User: The target is a PIN domain-containing protein from Euryarchaeota.

Target sequence: MSFLRVVKGTNVYIDANIFLYVAFKQKYMEDCRDFLKKINNKELMGFVSIVVLDEVLFKLIQAEASVKFNMPLNSTVQFLKMNPGKIHELKTCWHALNKILSMNITVLDTPMDFNLVMNICREYKLLTRDALHVSVMRTHGITQIATNDGDFKRVPEISVLTPS

Starting minibinder: SKLTKNQVMAIVYLYSLFAVTSKSDKVEEYIDELYEIAKKSADSDSNELSEEDVEKAEELIEKIIEELEKEEEEEEQ

The two are predicted to dock like this:
Amino acid sequence: MSFLRVVKGTNVYIDANIFLYVAFKQKYMEDCRDFLKKINNKELMGFVSIVVLDEVLFKLIQAEASVKFNMPLNSTVQFLKMNPGKIHELKTCWHALNKILSMNITVLDTPMDFNLVMNICREYKLLTRDALHVSVMRTHGITQIATNDGDFKRVPEISVLTPS
Amino acid sequence: SKLTKNQVMAIVYLYSLFAVTSKSDKVEEYIDELYEIAKKSADSDSNELSEEDVEKAEELIEKIIEELEKEEEEEEQ
């Protein structure tokens, strides 16, 4: 078992939950914040895909909509779907996502061959989101993932760096 | 028109990633203070904040935005 604090000078794929623990002040926030500061300070090289950015942005959209339109977080998606013009009024969530992109982070292309994803699902018993992450990592030769999801341990070439 | 506990918490969520890239510990300190104000809502069904807490929250939000705008101007140079 490896922890987020362990490695310097190496490439790390960053799962969305690392960013979300920091954003939403959750249990592992301090460990994840310290890790992301190492990325930002160029002590580590971070990697994400559009799948990671999508998940983080979706949560940030909900947070801004909650503030701007004065509603609970769990009401925001339905509201925006019924009032799509209100999406144009959001400003800060895009900027917040760009802060991730301003760190020492490279956005990796997602593979076009979806058979790779389906084969990973079947072989390692992973659901599609996790199999997408594995497909990106495998395609780009990245073998370390920062995540709280233990399911990635089923993939033998992947080292899982877990927050604590 | 008056800030609610849910709105303060959502602001905390929205700005917490900004603290990671901020060169100043002030942004994180202000966010932590906002979090404590909003955390009081966990003990009650009411979404209301006291007048004192509303004033504190508004001041903290203004300070967060000021610090972030200042840093953004410096980064664009």

Expert: All structures and binding outcomes here are computed predictions, not measurements.

User: What do the binder mutations T4->V, in a loop, and L14->I and L17->V, in helix 1, do together?

Expert: Predicted affinity is lower, so the starting design remains the template for further mutations. Position 4 only grazes target N70 either way. Position 14 trades target C93 for A63, and position 17 loses target V22. Beta-branched side chains may fit here less well than leucine, though no mutation is isolated.

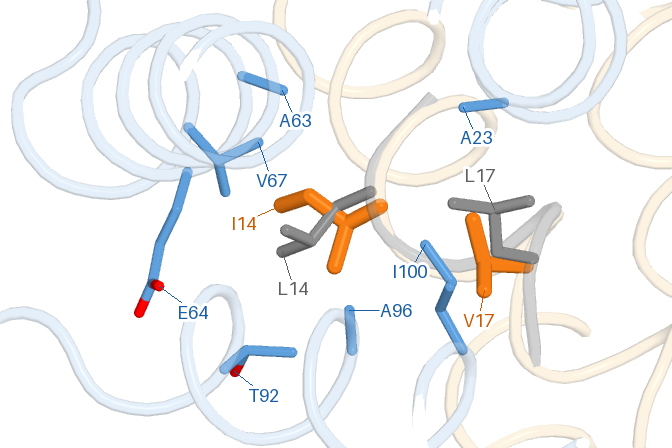
L14->I and L17->V near target A63, E64, T92 and I100, with old side chains gray, new ones orange and target residues blue. Dashes in these pictures mark polar contacts in a single prediction; only those that persist from model to model count as bonds in the text.

User: What about L17->G with E28->N in helix 2?

Expert: Predicted affinity is far lower, and the binder cannot be placed reliably. In the template, L17 lies against target V22, A23 and I100, and E28 forms a salt bridge with target R33. Removing both a hydrophobic side chain and that charge probably costs too much.

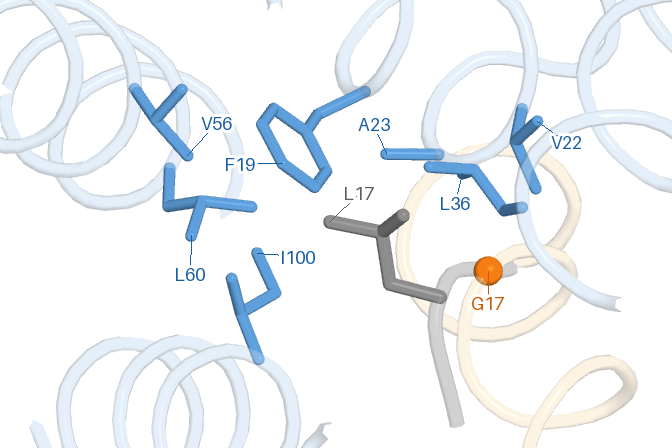
L17->G among target F19, V22, A23 and I100.

User: And L14->M alone?

Expert: This variant has lower predicted affinity and an uncertain binding mode. Leucine sits against target E64, T92 and C93. Methionine is also hydrophobic, but longer and more flexible, which suggests that shape matters here.

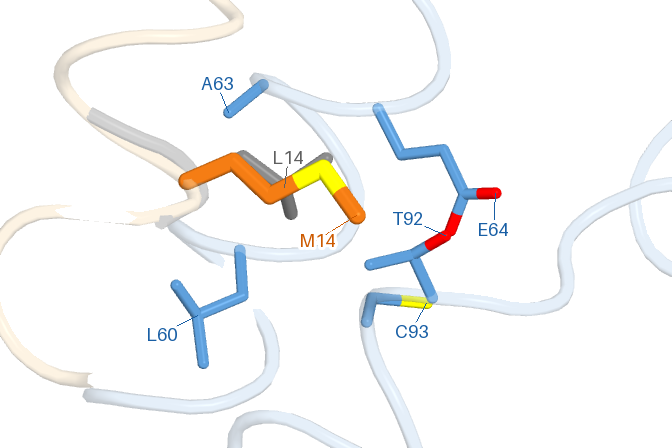
L14->M, laid onto the template's pose, near target E64, T92 and C93.

User: How does I11->A in helix 1 fare with Y35->F in helix 2?

Expert: Predicted affinity is far higher, and this becomes the template. I11 rested against target V67, which alanine merely brushes, while position 35 keeps its contact with target K25. Less bulk at 11 or shedding the hydroxyl at 35 may let the helices settle better, but the contacts do not explain so large a gain.

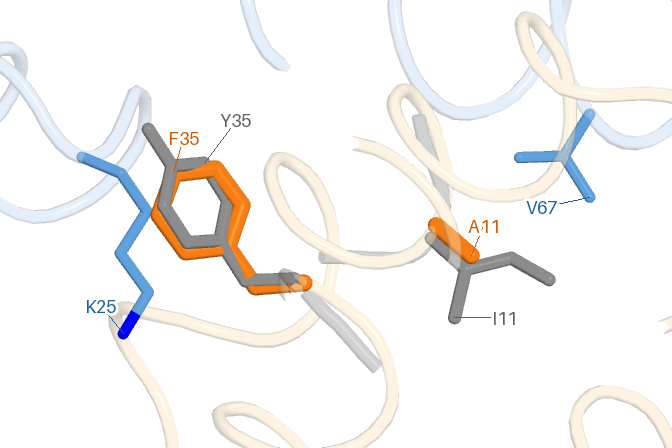
Y35->F and I11->A with target K25 and V67.

User: What happens with V12->I in helix 1?

Expert: It gives higher predicted affinity and is carried forward. The longer side chain moves from target K25 to the hydrophobic V22. Binder Y13 also reaches V22, and binder A10 gains target L73, so the benefit may come from a broader adjustment of the helix.

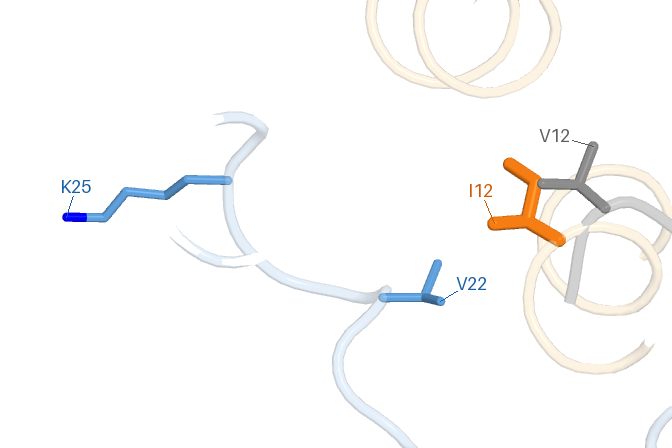
V12->I with target V22 and K25.

User: Now V20->T in helix 1, with E28->D and F35->L?

Expert: Together they leave predicted affinity lower. Threonine keeps target L36 and M103 but loses K37, and aspartate preserves the salt bridges to target R33 and K37. Leucine retains target M29 but gives up K25 and Q26. Reduced nonpolar contact at 20 or 35 is a plausible cause.

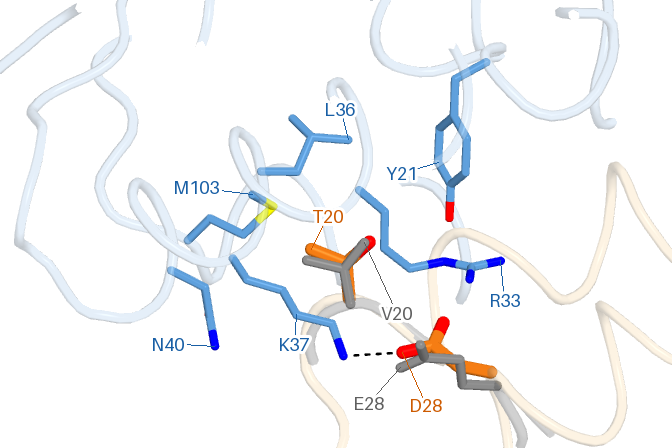
V20->T and E28->D near target R33, L36, K37 and M103.

User: Does N6->S in helix 1 matter?

Expert: Predicted affinity is about the same, so the template stays. Asparagine skims target P72, whereas serine sits against it and hydrogen-bonds to the backbone of target L73. That bond may simply replace one with water.

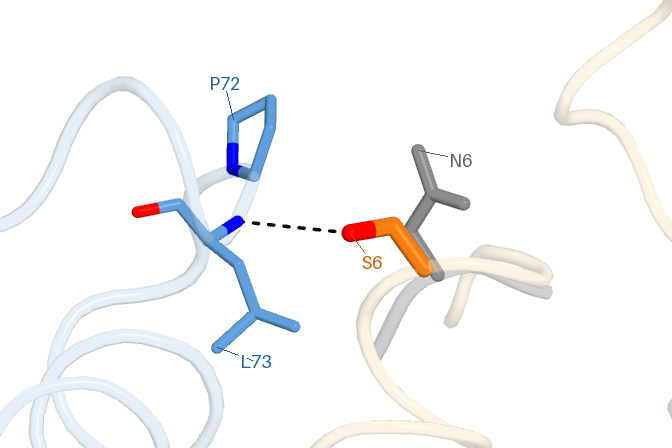
N6->S beside target P72 and L73.

User: And its neighbor, Q7->V?

Expert: With valine, predicted affinity is higher, making this the new template. Glutamine hydrogen-bonded to target N70. Valine gives up that bond but touches both N70 and V67, and nonpolar contact with V67 appears to be worth more.

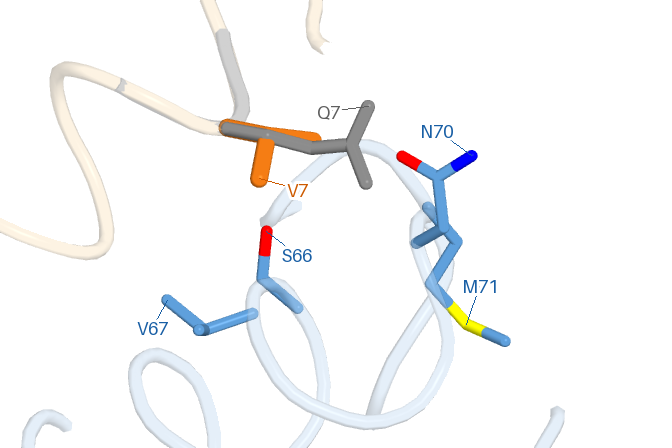
Q7->V near target S66, V67, N70 and M71.

User: What comes of S16->Y in helix 1 with F35->L?

Expert: The pair makes predicted affinity much lower, with no dependable pose. Binder S16 lay close to target Y21, with a backbone hydrogen bond, and F35 spanned target A23, K25, Q26 and M29. Tyrosine may crowd the first site while leucine underfills the second.

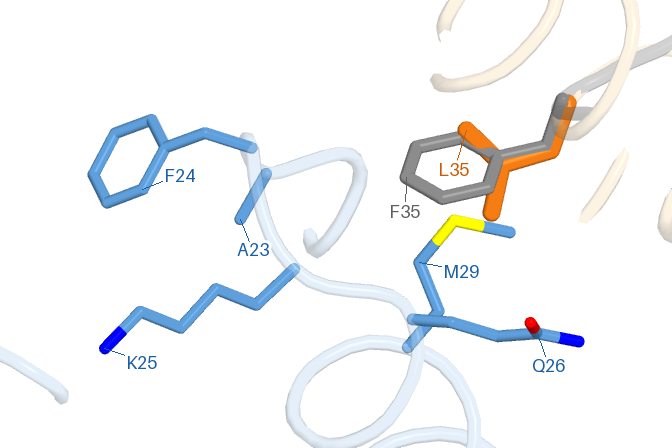
F35->L, laid onto the template's pose, near target A23, F24, K25, Q26 and M29.

User: How about L17->E?

Expert: Predicted affinity ends up lower. Glutamate touches target F19 and I100 just as leucine does, but putting a charge against these hydrophobic residues probably costs hydration without providing a partner.

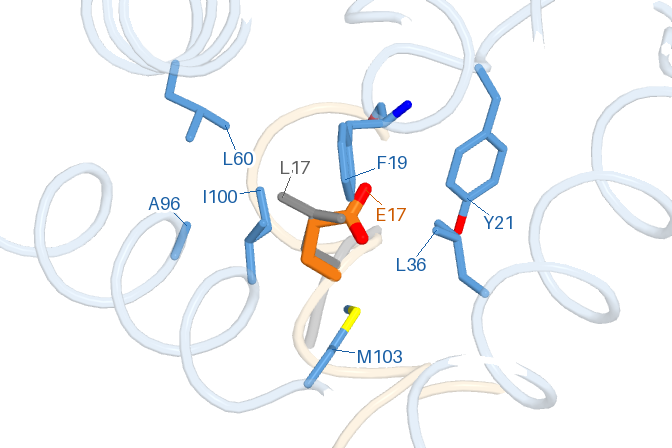
L17->E among target F19, L60, A96 and I100.

User: What about Y13->I in helix 1, D25->P in helix 2 and E51->D in helix 3?

Expert: This combination has higher predicted affinity, and all three mutations are kept. Tyrosine reached target L20, V22, K59 and L73, while isoleucine sits against V22 and A63. Binder S1 also gains a backbone hydrogen bond to target N70. Positions 25 and 51 make no lasting target contact, although proline could stiffen the start of helix 2. The credit cannot be divided.

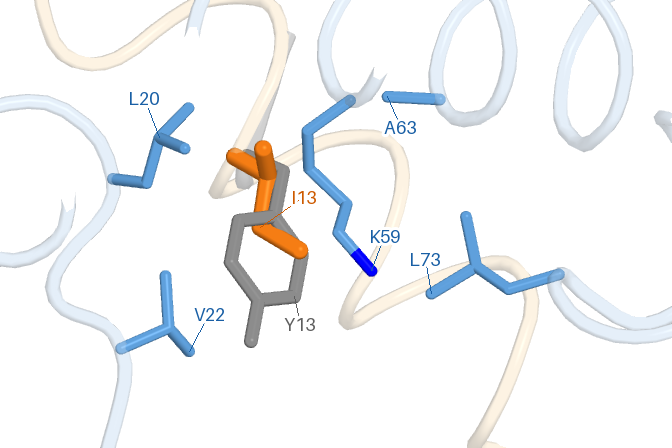
Y13->I with target L20, V22, K59, A63 and L73.

User: Suppose I12->W, L14->F and F35->L come together?

Expert: Far lower predicted affinity results, and the pose is unresolved. The aromatic rings may be too large where I12 met target V22 and L14 met target E64, T92 and C93. F35 also covered target A23 through Q26 and M29. Every variant containing F35->L has done worse, but always alongside other mutations.

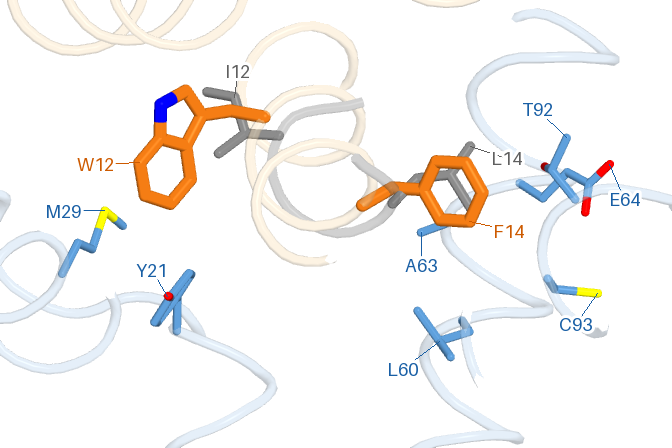
L14->F and I12->W near target Y21, M29, E64, T92 and C93.

User: What does E76->A do at the end of helix 3?

Expert: Predicted affinity is essentially unchanged, and the mutation is not kept. Neither side chain holds a contact with the target. Binder I12 slips off target V22 without evident cost.

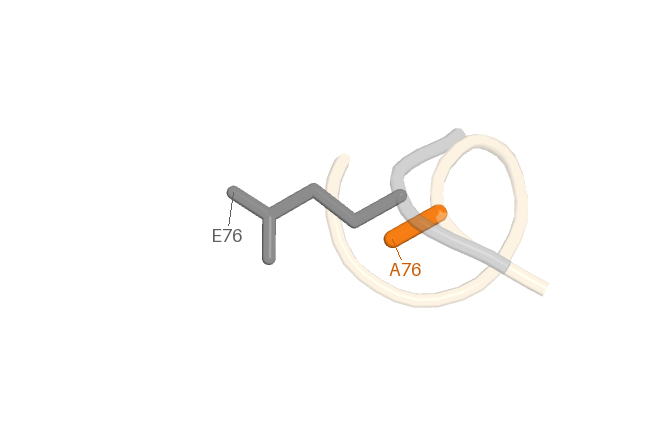
E76->A, with no target residue close enough to draw.

User: And V27->L in helix 2?

Expert: Here predicted affinity is lower. Neither residue engages the target, yet helix 1 shifts: binder V7 loses target V67, and M9 and I12 lose target V22, while I13 and S16 gain target A23. Leucine may alter how the binder's helices fit together.

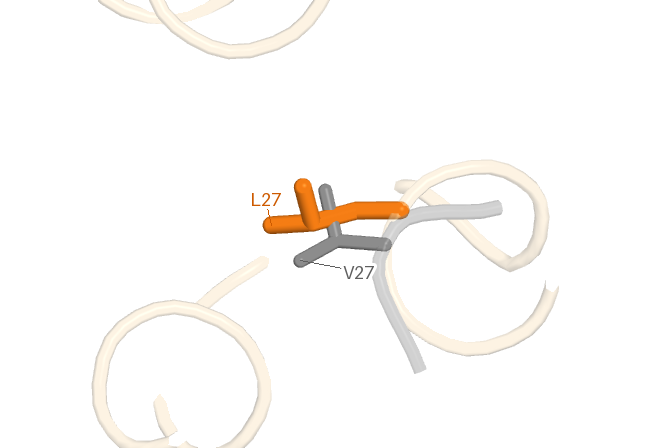
V27->L, with no target residue near enough to show.

User: What if K5->R is paired with N6->S in helix 1?

Expert: Predicted affinity is lower by a wide margin. Position 5 has no persistent target contact, and serine only skims target S66 and P72, but binder M9, I12 and I13 all lose target V22. N6->S alone was neutral on an earlier template, so arginine or the combination may be displacing the helix.

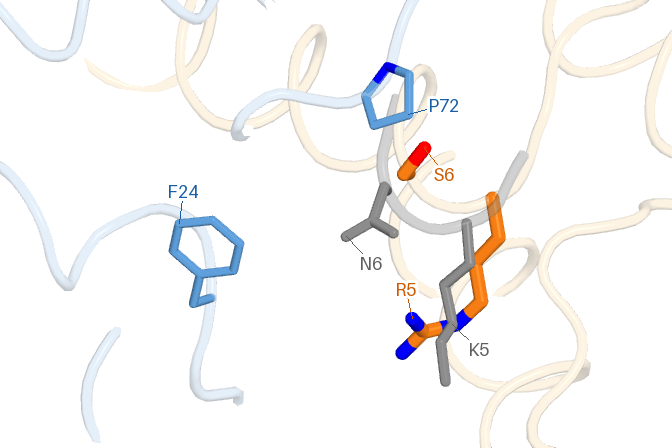
N6->S and K5->R near target F24 and P72.

User: How does I12->V do with E36->A in helix 2?

Expert: There is little change in predicted affinity, and the template stands. Valine leaves target V22 and just grazes M29, while alanine drops a faint contact with target Q26. The earlier advantage of isoleucine may depend on its surroundings, or E36->A may offset its loss.

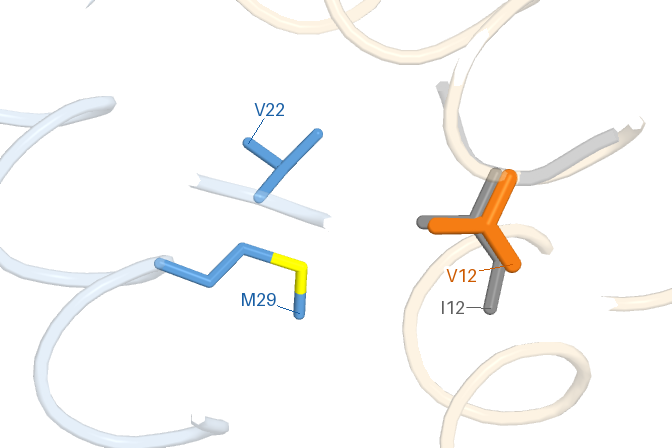
I12->V with target V22 and M29.

User: What about L3->A in the opening loop, with F18->Y and T21->S in helix 1?

Expert: The variant's predicted affinity is much lower. Alanine loses a light touch on target N70, binder S1 loses its hydrogen bonds there, and V7 leaves target V67. Tyrosine keeps phenylalanine's contacts with target T92, H95, A96 and K99, while serine keeps M103 and trades nonpolar contact with K99 for a bond to its backbone. A loosened N-terminus or added polarity could be responsible.

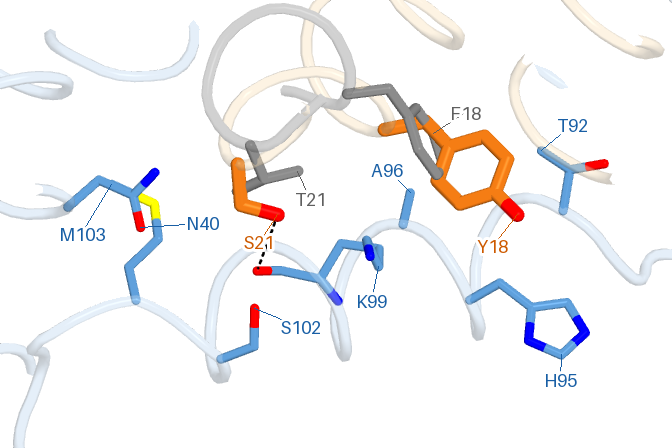
F18->Y and T21->S near target T92, H95, A96, K99 and M103.

User: Which design is best overall, and what does this target want?

Expert: The best carries Q7->V, I11->A, V12->I, Y13->I, D25->P, Y35->F and E51->D. It has a confidently modelled interface and far higher predicted affinity than the start.

Final sequence: SKLTKNVVMAAIILYSLFAVTSKSPKVEEYIDELFEIAKKSADSDSNELSDEDVEKAEELIEKIIEELEKEEEEEEQ

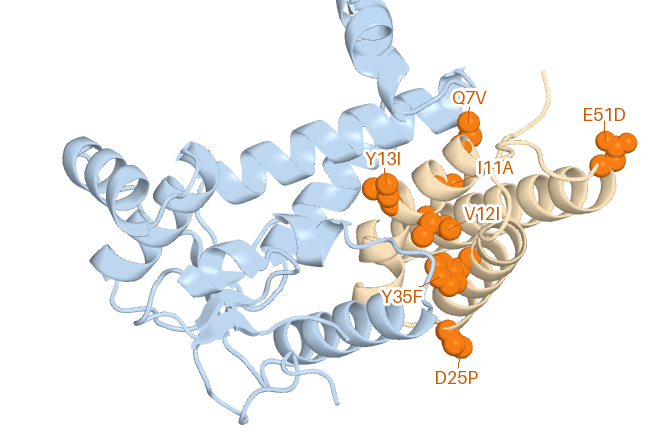
The final complex, with the target pale blue, the binder pale orange and side chains that differ from the start as orange spheres.

The predictions favor a closely fitted hydrophobic face on binder helix 1. That means valine at 7 against target V67, leucine at 14 against E64, T92 and C93, and leucine at 17 against F19, A96 and I100. Isoleucines at 12 and 13 suit target V22, though valine can serve at 12. Combined mutations give less direct support to small residues at 11 and 16, F18 beside target H95, and V20 and T21 beside target M103.

On helix 2, they favor phenylalanine at 35, covering target A23 through Q26 and M29, and an acidic residue at 28 facing target R33 and K37.

They argue against charge at 17 and methionine at 14 and, more tentatively, against shrinking 17 or 35 or adding aromatic bulk at 12, 14 or 16. Even conservative changes away from the interface, as at 27, can shift helix 1 and lower predicted affinity.